# Side-chain substitutions in an antibody Fv against a Nocardia suppressor of fused domain protein

The starting design is an antibody Fv, a pair of heavy and light variable domains, which has no well-defined position on its target in the model. The target is a suppressor of fused domain protein from Nocardia, possibly a single domain of it. All structures and binding outcomes here are computational predictions, untested by experiment.

Target sequence: MTTGVRSQNLTTDLPQEFVVSALPDQRDEAAYLLHVVADRVVVGGRGYEYGRGYINIEPLIPGSGIEFLLAWTHPYTEEGFDLYRDEHDEPALRYITLIPATRAEFEFARDRDDPLPLLELWESHETHLLDIYRSSAV

Starting design: VH: EVKLVESGGGLVKPGGSLKLSCAASGFTFKFHSSSWVRQTPEKRLEWVATIYSRLNNLYSLDSVKGRFTFFRDNARNTLYLQMSSLRSEDTAMYFCSRRDYETYFVYWGQGTLVTVSS VL: DVLMTQTPLSLPVGLGDQASISCRSSQSLDHEFFSPKLEWYLQKPGQSPKLLIYKASNRASGVPDRFSGSGSGTDFTLKISRVEAEDLGVYYCFQSDVGLSTFGGGTKLEIK

Modelled complex:
Amino acid sequence: MTTGVRSQNLTTDLPQEFVVSALPDQRDEAAYLLHVVADRVVVGGRGYEYGRGYINIEPLIPGSGIEFLLAWTHPYTEEGFDLYRDEHDEPALRYITLIPATRAEFEFARDRDDPLPLLELWESHETHLLDIYRSSAV
Amino acid sequence: EVKLVESGGGLVKPGGSLKLSCAASGFTFKFHSSSWVRQTPEKRLEWVATIYSRLNNLYSLDSVKGRFTFFRDNARNTLYLQMSSLRSEDTAMYFCSRRDYETYFVYWGQGTLVTVSS
Amino acid sequence: DVLMTQTPLSLPVGLGDQASISCRSSQSLDHEFFSPKLEWYLQKPGQSPKLLIYKASNRASGVPDRFSGSGSGTDFTLKISRVEAEDLGVYYCFQSDVGLSTFGGGTKLEIK
């Protein structure tokens, strides 16, 4: 399940829409994660760039290990999903996918000063990124 | 030893097509992000596209979207750049490059020249 | 789109002089959790670009310590403490942190 919230008047060069995708029975969890970031963006007036995110001091969803949301392109969609163009073929809206991750995964990326090794780890382990209750890859 | 070899450049008329190749040895494209970068006759460098090894398939320069198709053949360990609807502003030396940890360009090929001219 | 503006466009120097090259981005490259993905490259005539500095301030393997990078936000600087003949060429900054990746316009380092 994929859901999104559009934000306006941001410091970035395009309006943004945040997206969370999860298993069909995890719809409420996905909506909550989306609103955590959307509320911060609305209050702060700052959008997210790819490679940024949100870290919490405890799990965002009770019973899960999810403490981090990585802002990135969508891991499972077609090329071009992340940028909507208007009727004049001009960039008009950027989709920012929030990928739920564990504290250990966040620290794995922080220790390497780069989120990309984490994305490589997820692919090599075939981590099921839609499952908010998944085990950590690290 | 990591090596990258570009090929397939040439002279083509506006509106024409070319297919560039980038063959790699010493590493596998499947596990590394790679990019196409071009250098214009004025010596300006332009990033054209990055083909991510992982969950993100591709980012590319807006002016080439719809005209350039990028793909990776893991079995041949080769990147391809299919160019169509070429314009004079696409004239450049085309390099492929691997990113170490996908954050910077350490390994470059020697480039292949594309000239788009009437 | 993020514009990367380099100054100066041409920098004549004497051998042994200090050189300083500026790169300014149209948007901040600051990052809450990770270093800015700001890189410096040197391209000598007839060669492919060569990485000098990554993440604003880290020297790549094999790069002499006379090269140093610094900066944050929108303002980044490459310094060469004592220019040698092998340092001549065109220097480019590059960002991959914000939107589409972009190079600066280049700075030609040449003997005066």

Binder residues carry the prefix H: or L: for the heavy or light chain, and target residues have no prefix. Numbering is sequential along each chain. Each variant is built on and compared with the reference, the best design up to that point.

## H:N56H + L:S35A

Predicted affinity falls with H:N56H + L:S35A, and the starting design remains the reference. The pair puts an imidazole ring in CDR-H2 and removes a hydroxyl from CDR-L1. Neither design docks reliably, so contacts cannot explain the difference.

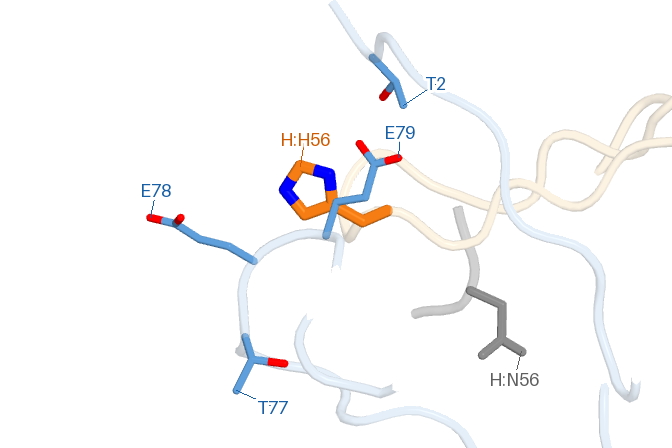
An overlay shows H:N56H near target T77, E78 and E79, with the old side chain gray, the new one orange and target residues blue. The close-ups each come from a single predicted structure, whose polar contacts are dashed; the description keeps to bonds found in a majority of the models.

## H:N56Y + L:S35G

H:N56Y + L:S35G weakens the modelled interaction and is dropped. The same positions receive a large aromatic ring and a flexible glycine. The binder's placement stays uncertain, leaving the cause open.

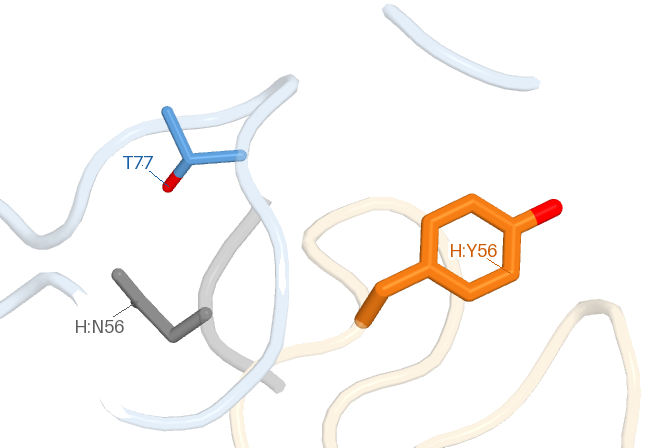
An overlay shows H:N56Y beside target T77.

## H:T103V + L:F34L

With H:T103V + L:F34L, predicted affinity falls and the reference is unchanged. CDR-H3 loses a hydroxyl, while CDR-L1 trades an aromatic ring for a smaller aliphatic group. There is no dependable pose in which to judge either substitution.

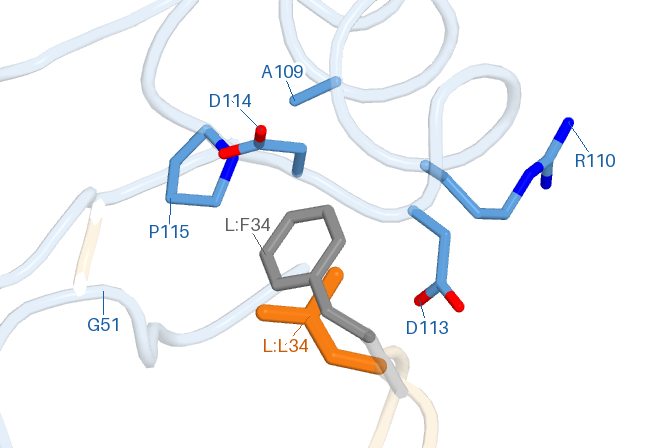
L:F34L is shown with target A109, R110, D113, D114 and P115.

## L:F33E + L:S35Y

The modelled interaction gets weaker under L:F33E + L:S35Y, which is discarded. In CDR-L1, a carboxylate replaces a hydrophobic ring and a bulky tyrosine replaces serine. The Fv still finds no settled site, so no particular contact can be blamed.

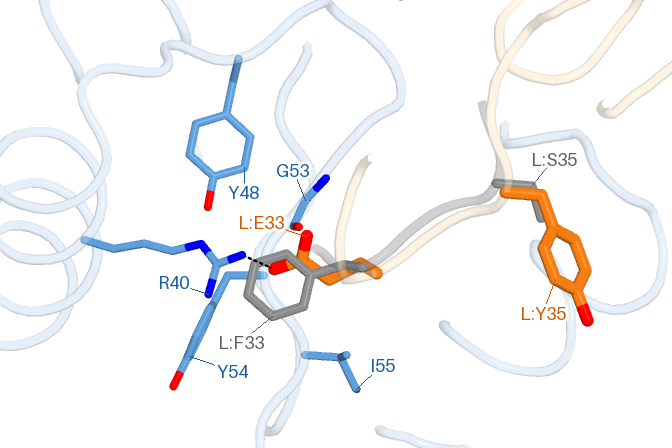
An overlay shows L:F33E + L:S35Y with target R40, Y48, G53, Y54 and I55.

## H:N56R + H:L58S + L:V98I

H:N56R + H:L58S + L:V98I raises predicted affinity and becomes the reference. The Fv now takes up a defined pose. In CDR-H2, H:S58 donates or accepts a hydrogen bond at E79, which leucine's side chain could not do, and H:R56 grazes Y76. In CDR-L3, L:I98 lightly touches Y50. A small polar residue plausibly suits the acidic neighbor, but the gain belongs to the substitutions as a group.

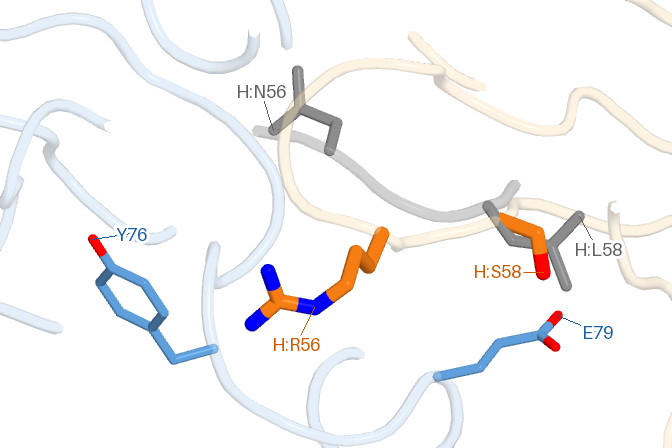
An overlay shows H:N56R + H:L58S with target Y76 and E79.

## H:Y59F + L:H31N

The modelled interaction gets stronger with H:Y59F + L:H31N, and both are carried forward. H:F59 keeps the tyrosine's packing against Y50 and T73 and adds W72, while H:K65 comes to rest on L83. In CDR-L1, L:N31 gives up histidine's hydrogen bond to the G51 backbone and only brushes R52, where the ring had packed. Added nonpolar contact may outweigh that loss, although neither substitution is tested alone.

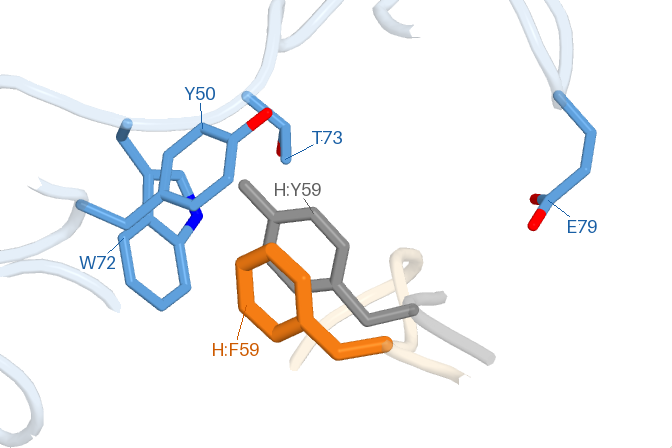
H:Y59F is shown with target Y50, W72, T73 and E79.

## H:R54E + H:S58V + L:L29F + L:S35N

Predicted affinity falls sharply with H:R54E + H:S58V + L:L29F + L:S35N, so the reference stands. The defined pose disappears. H:R54 had rested against E120, where a glutamate would bring like charges together. L:S35 had hydrogen-bonded to D113 through backbone and side chain, a geometry that asparagine may not reproduce. H:S58 and L:L29 had only marginal contact with E79 and R52, respectively. Charge repulsion and disturbed hydrogen bonding are both plausible causes.

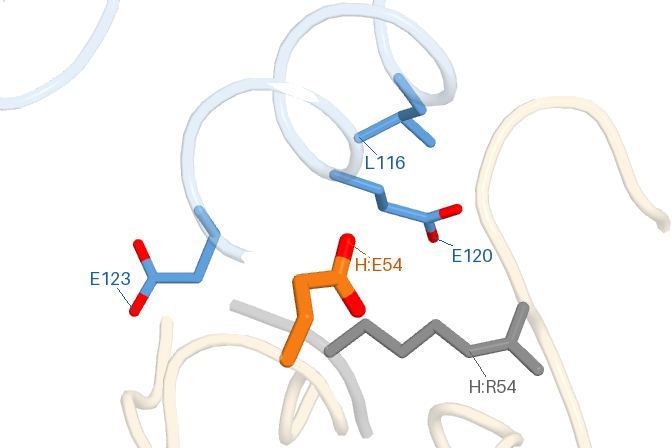
An overlay shows H:R54E with target L116, E120 and E123.

## L:L29M

L:L29M leaves predicted affinity essentially unchanged and is not adopted. Methionine skims R52 just as leucine does. This CDR-L1 side chain appears peripheral, with little to gain from exchanging one aliphatic group for another.

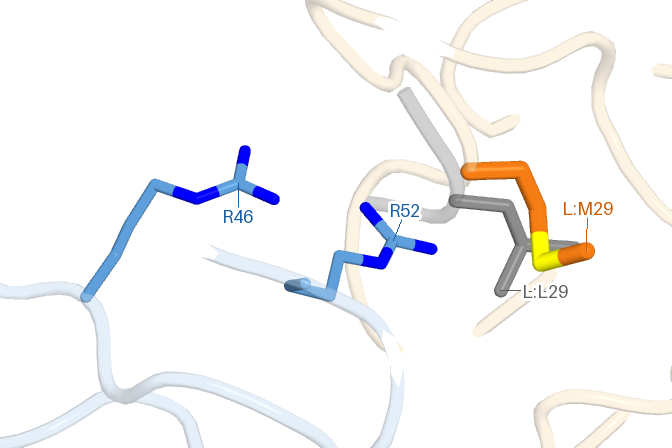
L:L29M is shown with target R46 and R52.

## H:F59D

H:F59D makes the modelled interaction much weaker, and phenylalanine is retained. The ring had lain against Y50, W72 and T73, and with aspartate the whole Fv loses its reliable placement. A short carboxylate cannot cover this largely aromatic patch and is costly to remove from water. Because the substitution stands alone, it is good evidence that the position matters.

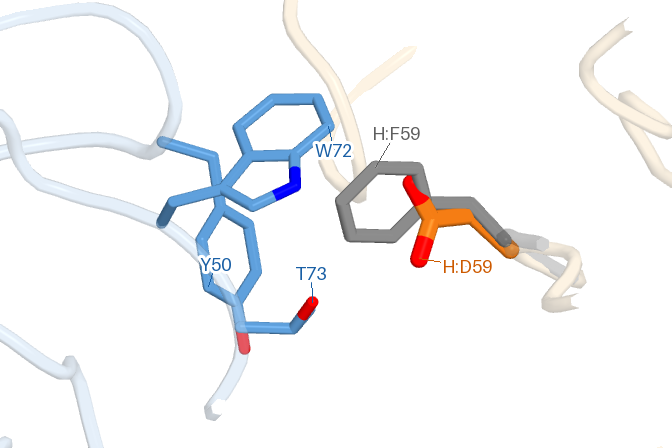
An overlay shows H:F59D with target Y50, W72 and T73.

## L:L100R

Predicted affinity rises with L:L100R, giving a new reference. Leucine at this CDR-L3 position only grazed R94, whereas arginine forms salt bridges with D13 and E49 and packs against R94. The acidic partners apparently more than offset the nearby positive charge. Elsewhere, L:N31 gains a hydrogen bond to the G51 backbone, and H:K65 leaves L83.

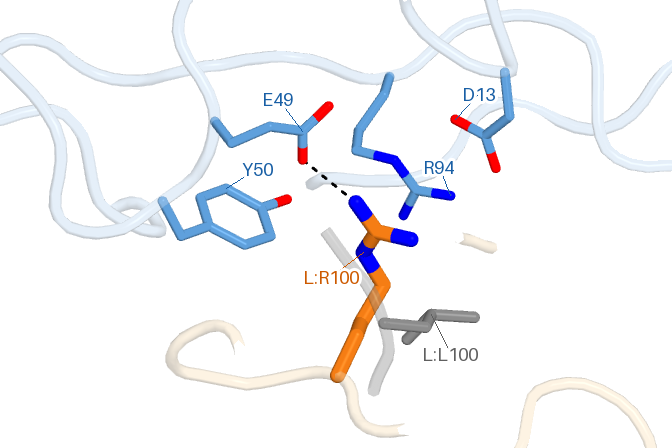
L:L100R is shown with target D13, E49, Y50 and R94.

## L:N31Q + L:F33Y + L:I98V + L:R100S

The combination L:N31Q + L:F33Y + L:I98V + L:R100S lowers predicted affinity and is set aside. L:S100 makes no persistent contact, forfeiting the salt bridges to D13 and E49. L:Q31 packs on R52 instead of bonding to G51, and L:D30 loses its backbone hydrogen bond with R52. L:Y33 gains a hydrogen bond to the I55 backbone but leaves G53 and F68, while L:V98 keeps W72 and loses P115. Given the preceding variant, removing the arginine probably contributes to the decline.

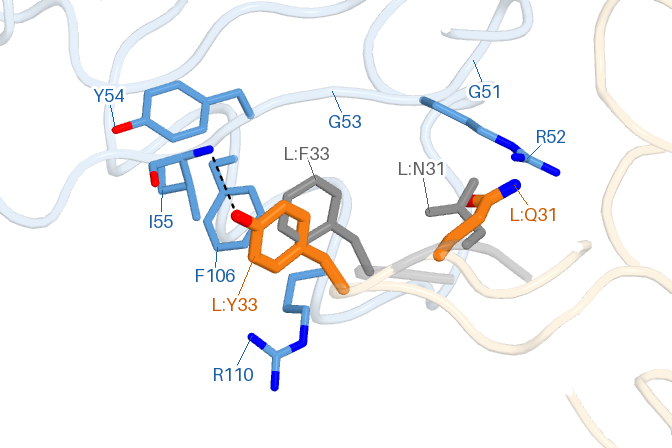
L:F33Y + L:N31Q is shown with target G51 through I55, F106 and R110.

## H:Y101F + L:F33K

With H:Y101F + L:F33K the modelled interaction gets far weaker, and neither is kept. No dependable pose survives. L:F33 had nestled among G53, Y54, I55, F68 and F106, a mostly hydrophobic site poorly suited to lysine's charge. H:Y101, in CDR-H3, had packed against D114, L116 and P117, and phenylalanine preserves its ring. The lysine is therefore the likelier cause, though it is not isolated.

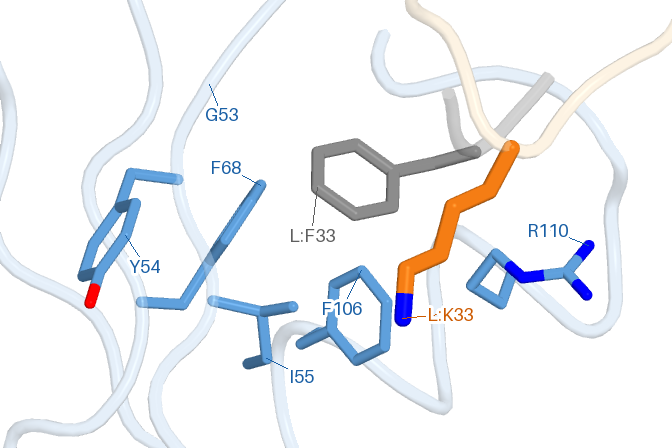
An overlay shows L:F33K with target G53, Y54, I55, F68, F106 and R110.

## H:N57K + H:F59Y + H:Y101R + H:T103Y

H:N57K + H:F59Y + H:Y101R + H:T103Y strengthens the modelled interaction and takes over as the reference. H:N57 had only brushed T73, H74 and T77. The longer lysine hydrogen-bonds to the H74 backbone, packs on E79 and forms a salt bridge with D82. H:R101 exchanges tyrosine's packing for a salt bridge with E120. The restored H:Y59 keeps T73 but loses W72, and position H:103 has no lasting contact before or after. Matching positive charges to acidic helical residues is the most plausible source of the joint gain.

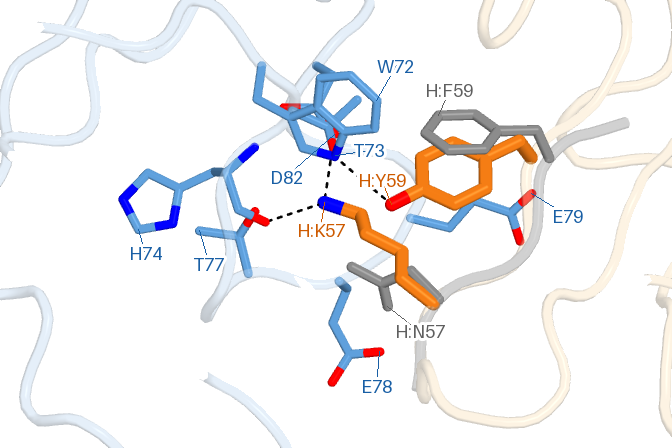
H:N57K + H:F59Y is shown with target W72, T73, H74, E79 and D82.

## H:K57N + H:S58Y

Predicted affinity drops steeply with H:K57N + H:S58Y, leaving the reference in place. H:N57 hydrogen-bonds to T73 and packs on P75, but lysine's links to H74, E79 and D82 are gone. H:Y58 presses against E79, which serine only grazed. H:R54 also loses E120, and H:L55 loses L119 and E120, suggesting that CDR-H2 shifts. New contacts from H:Y52 to W72 and from H:Y103 to P117 and E120 evidently do not compensate.

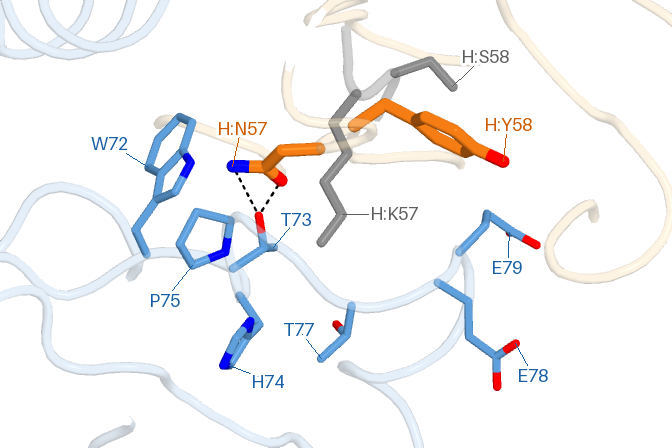
H:K57N + H:S58Y is shown with target T73, H74, P75 and E79.

## H:Y52E + H:R54K

The modelled interaction gets weaker with H:Y52E + H:R54K, and the pair is rejected. H:Y52 had packed on L116, whereas glutamate finds no steady partner. H:K54 just reaches E123 instead of lying against E120. Nearby, H:L55 trades E120 for P75, and H:K57 loses its bonds to H74 and D82. L:I98 gains contact with E49, but H:K65 approaches the like-charged R85. Replacing a ring with an acid beside this acidic helix may unsettle the loop.

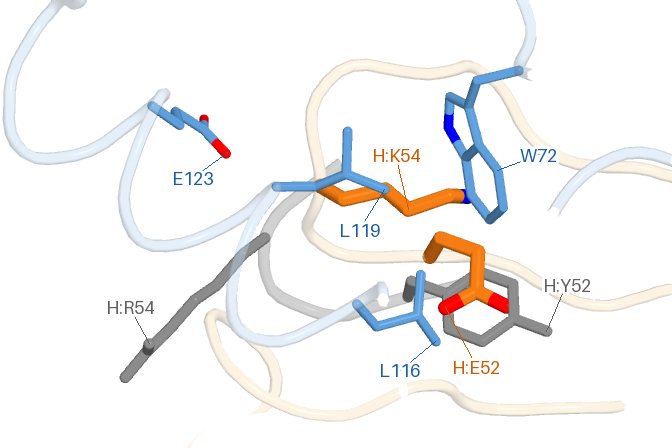
An overlay shows H:R54K + H:Y52E with target W72, L116, L119 and E123.

## L:N31R + L:F33I + L:K55L + L:I98V

L:N31R + L:F33I + L:K55L + L:I98V brings a large fall in predicted affinity and is not carried forward. In CDR-L2, L:L55 merely packs on D113, losing lysine's salt bridge and backbone hydrogen bond. L:R31 leaves G51 for the D113 backbone and a salt bridge with D114. L:I33 loses I55 but gains a backbone hydrogen bond to R110, and L:V98 retains Y50 and W72. Farther away, H:K57 gains a hydrogen bond to T77, while framework residue H:D62 loses L83, R85 and R94. The new bonds seem unable to repay such widespread losses.

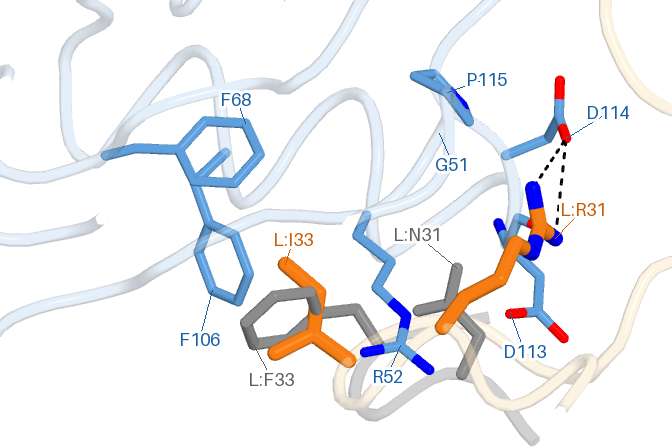
L:F33I + L:N31R is shown with target G51, F68, F106, D113 and D114.

## H:R54K

Predicted affinity holds about level with H:R54K, so the reference keeps arginine. Lysine packs against E120 in the same way, suggesting that either long, positive side chain serves. This also points to H:Y52E as the main liability in the earlier pairing with H:R54K.

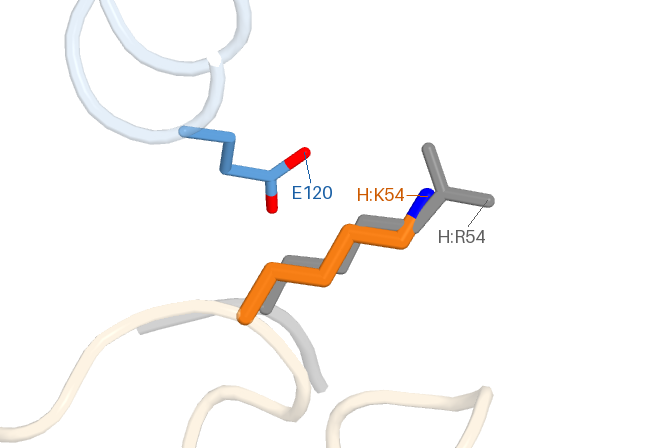
H:R54K is shown beside target E120.

## The final design and what the target favors

The best design carries H:N56R + H:N57K + H:L58S + H:Y101R + H:T103Y + L:H31N + L:V98I + L:L100R. Its predicted affinity is far above that of the start, and its interface is modelled with confidence.

Final design: VH: EVKLVESGGGLVKPGGSLKLSCAASGFTFKFHSSSWVRQTPEKRLEWVATIYSRLRKSYSLDSVKGRFTFFRDNARNTLYLQMSSLRSEDTAMYFCSRRDREYYFVYWGQGTLVTVSS VL: DVLMTQTPLSLPVGLGDQASISCRSSQSLDNEFFSPKLEWYLQKPGQSPKLLIYKASNRASGVPDRFSGSGSGTDFTLKISRVEAEDLGVYYCFQSDIGRSTFGGGTKLEIK

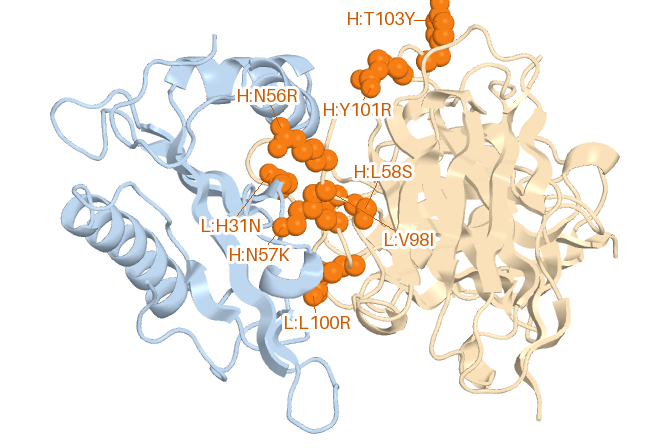
The final complex is shown with the target pale blue, the binder pale orange and side chains that differ from the start as orange spheres.

Above all, the predictions favor long, positive side chains facing the target's acidic residues. The clearest case is L:R100, which reaches D13 and E49. H:K57 pairs with D82, H:R101 with E120, H:R56 with E123, L:K37 with D114 and L:K55 with D113, while H:54 accepts arginine or lysine. The charge preference is local, since the acidic H:D62 pairs with R94.

Aromatic residues are favored on the nonpolar patches. H:59 needs a ring near T73, and both phenylalanine and tyrosine appear in improved designs. H:Y52 covers L116, L:F33 sits among G53, I55, F68 and F106, and L:F34 lies against A109, R110 and D113 through P115. Aliphatic packing comes from H:L55 at L119 and L:I98 at Y50 and W72. Small polar residues complete the fit, with L:N31 bonding to the G51 backbone and L:S35 to D113.

The predictions argue against aspartate at H:59 and, less directly, glutamate at H:52. Evidence from combined substitutions also discourages an acid at H:54, larger residues at H:58, any tested replacement of L:F33 or L:S35, and removal of the positive charge at H:57, L:55 or L:100.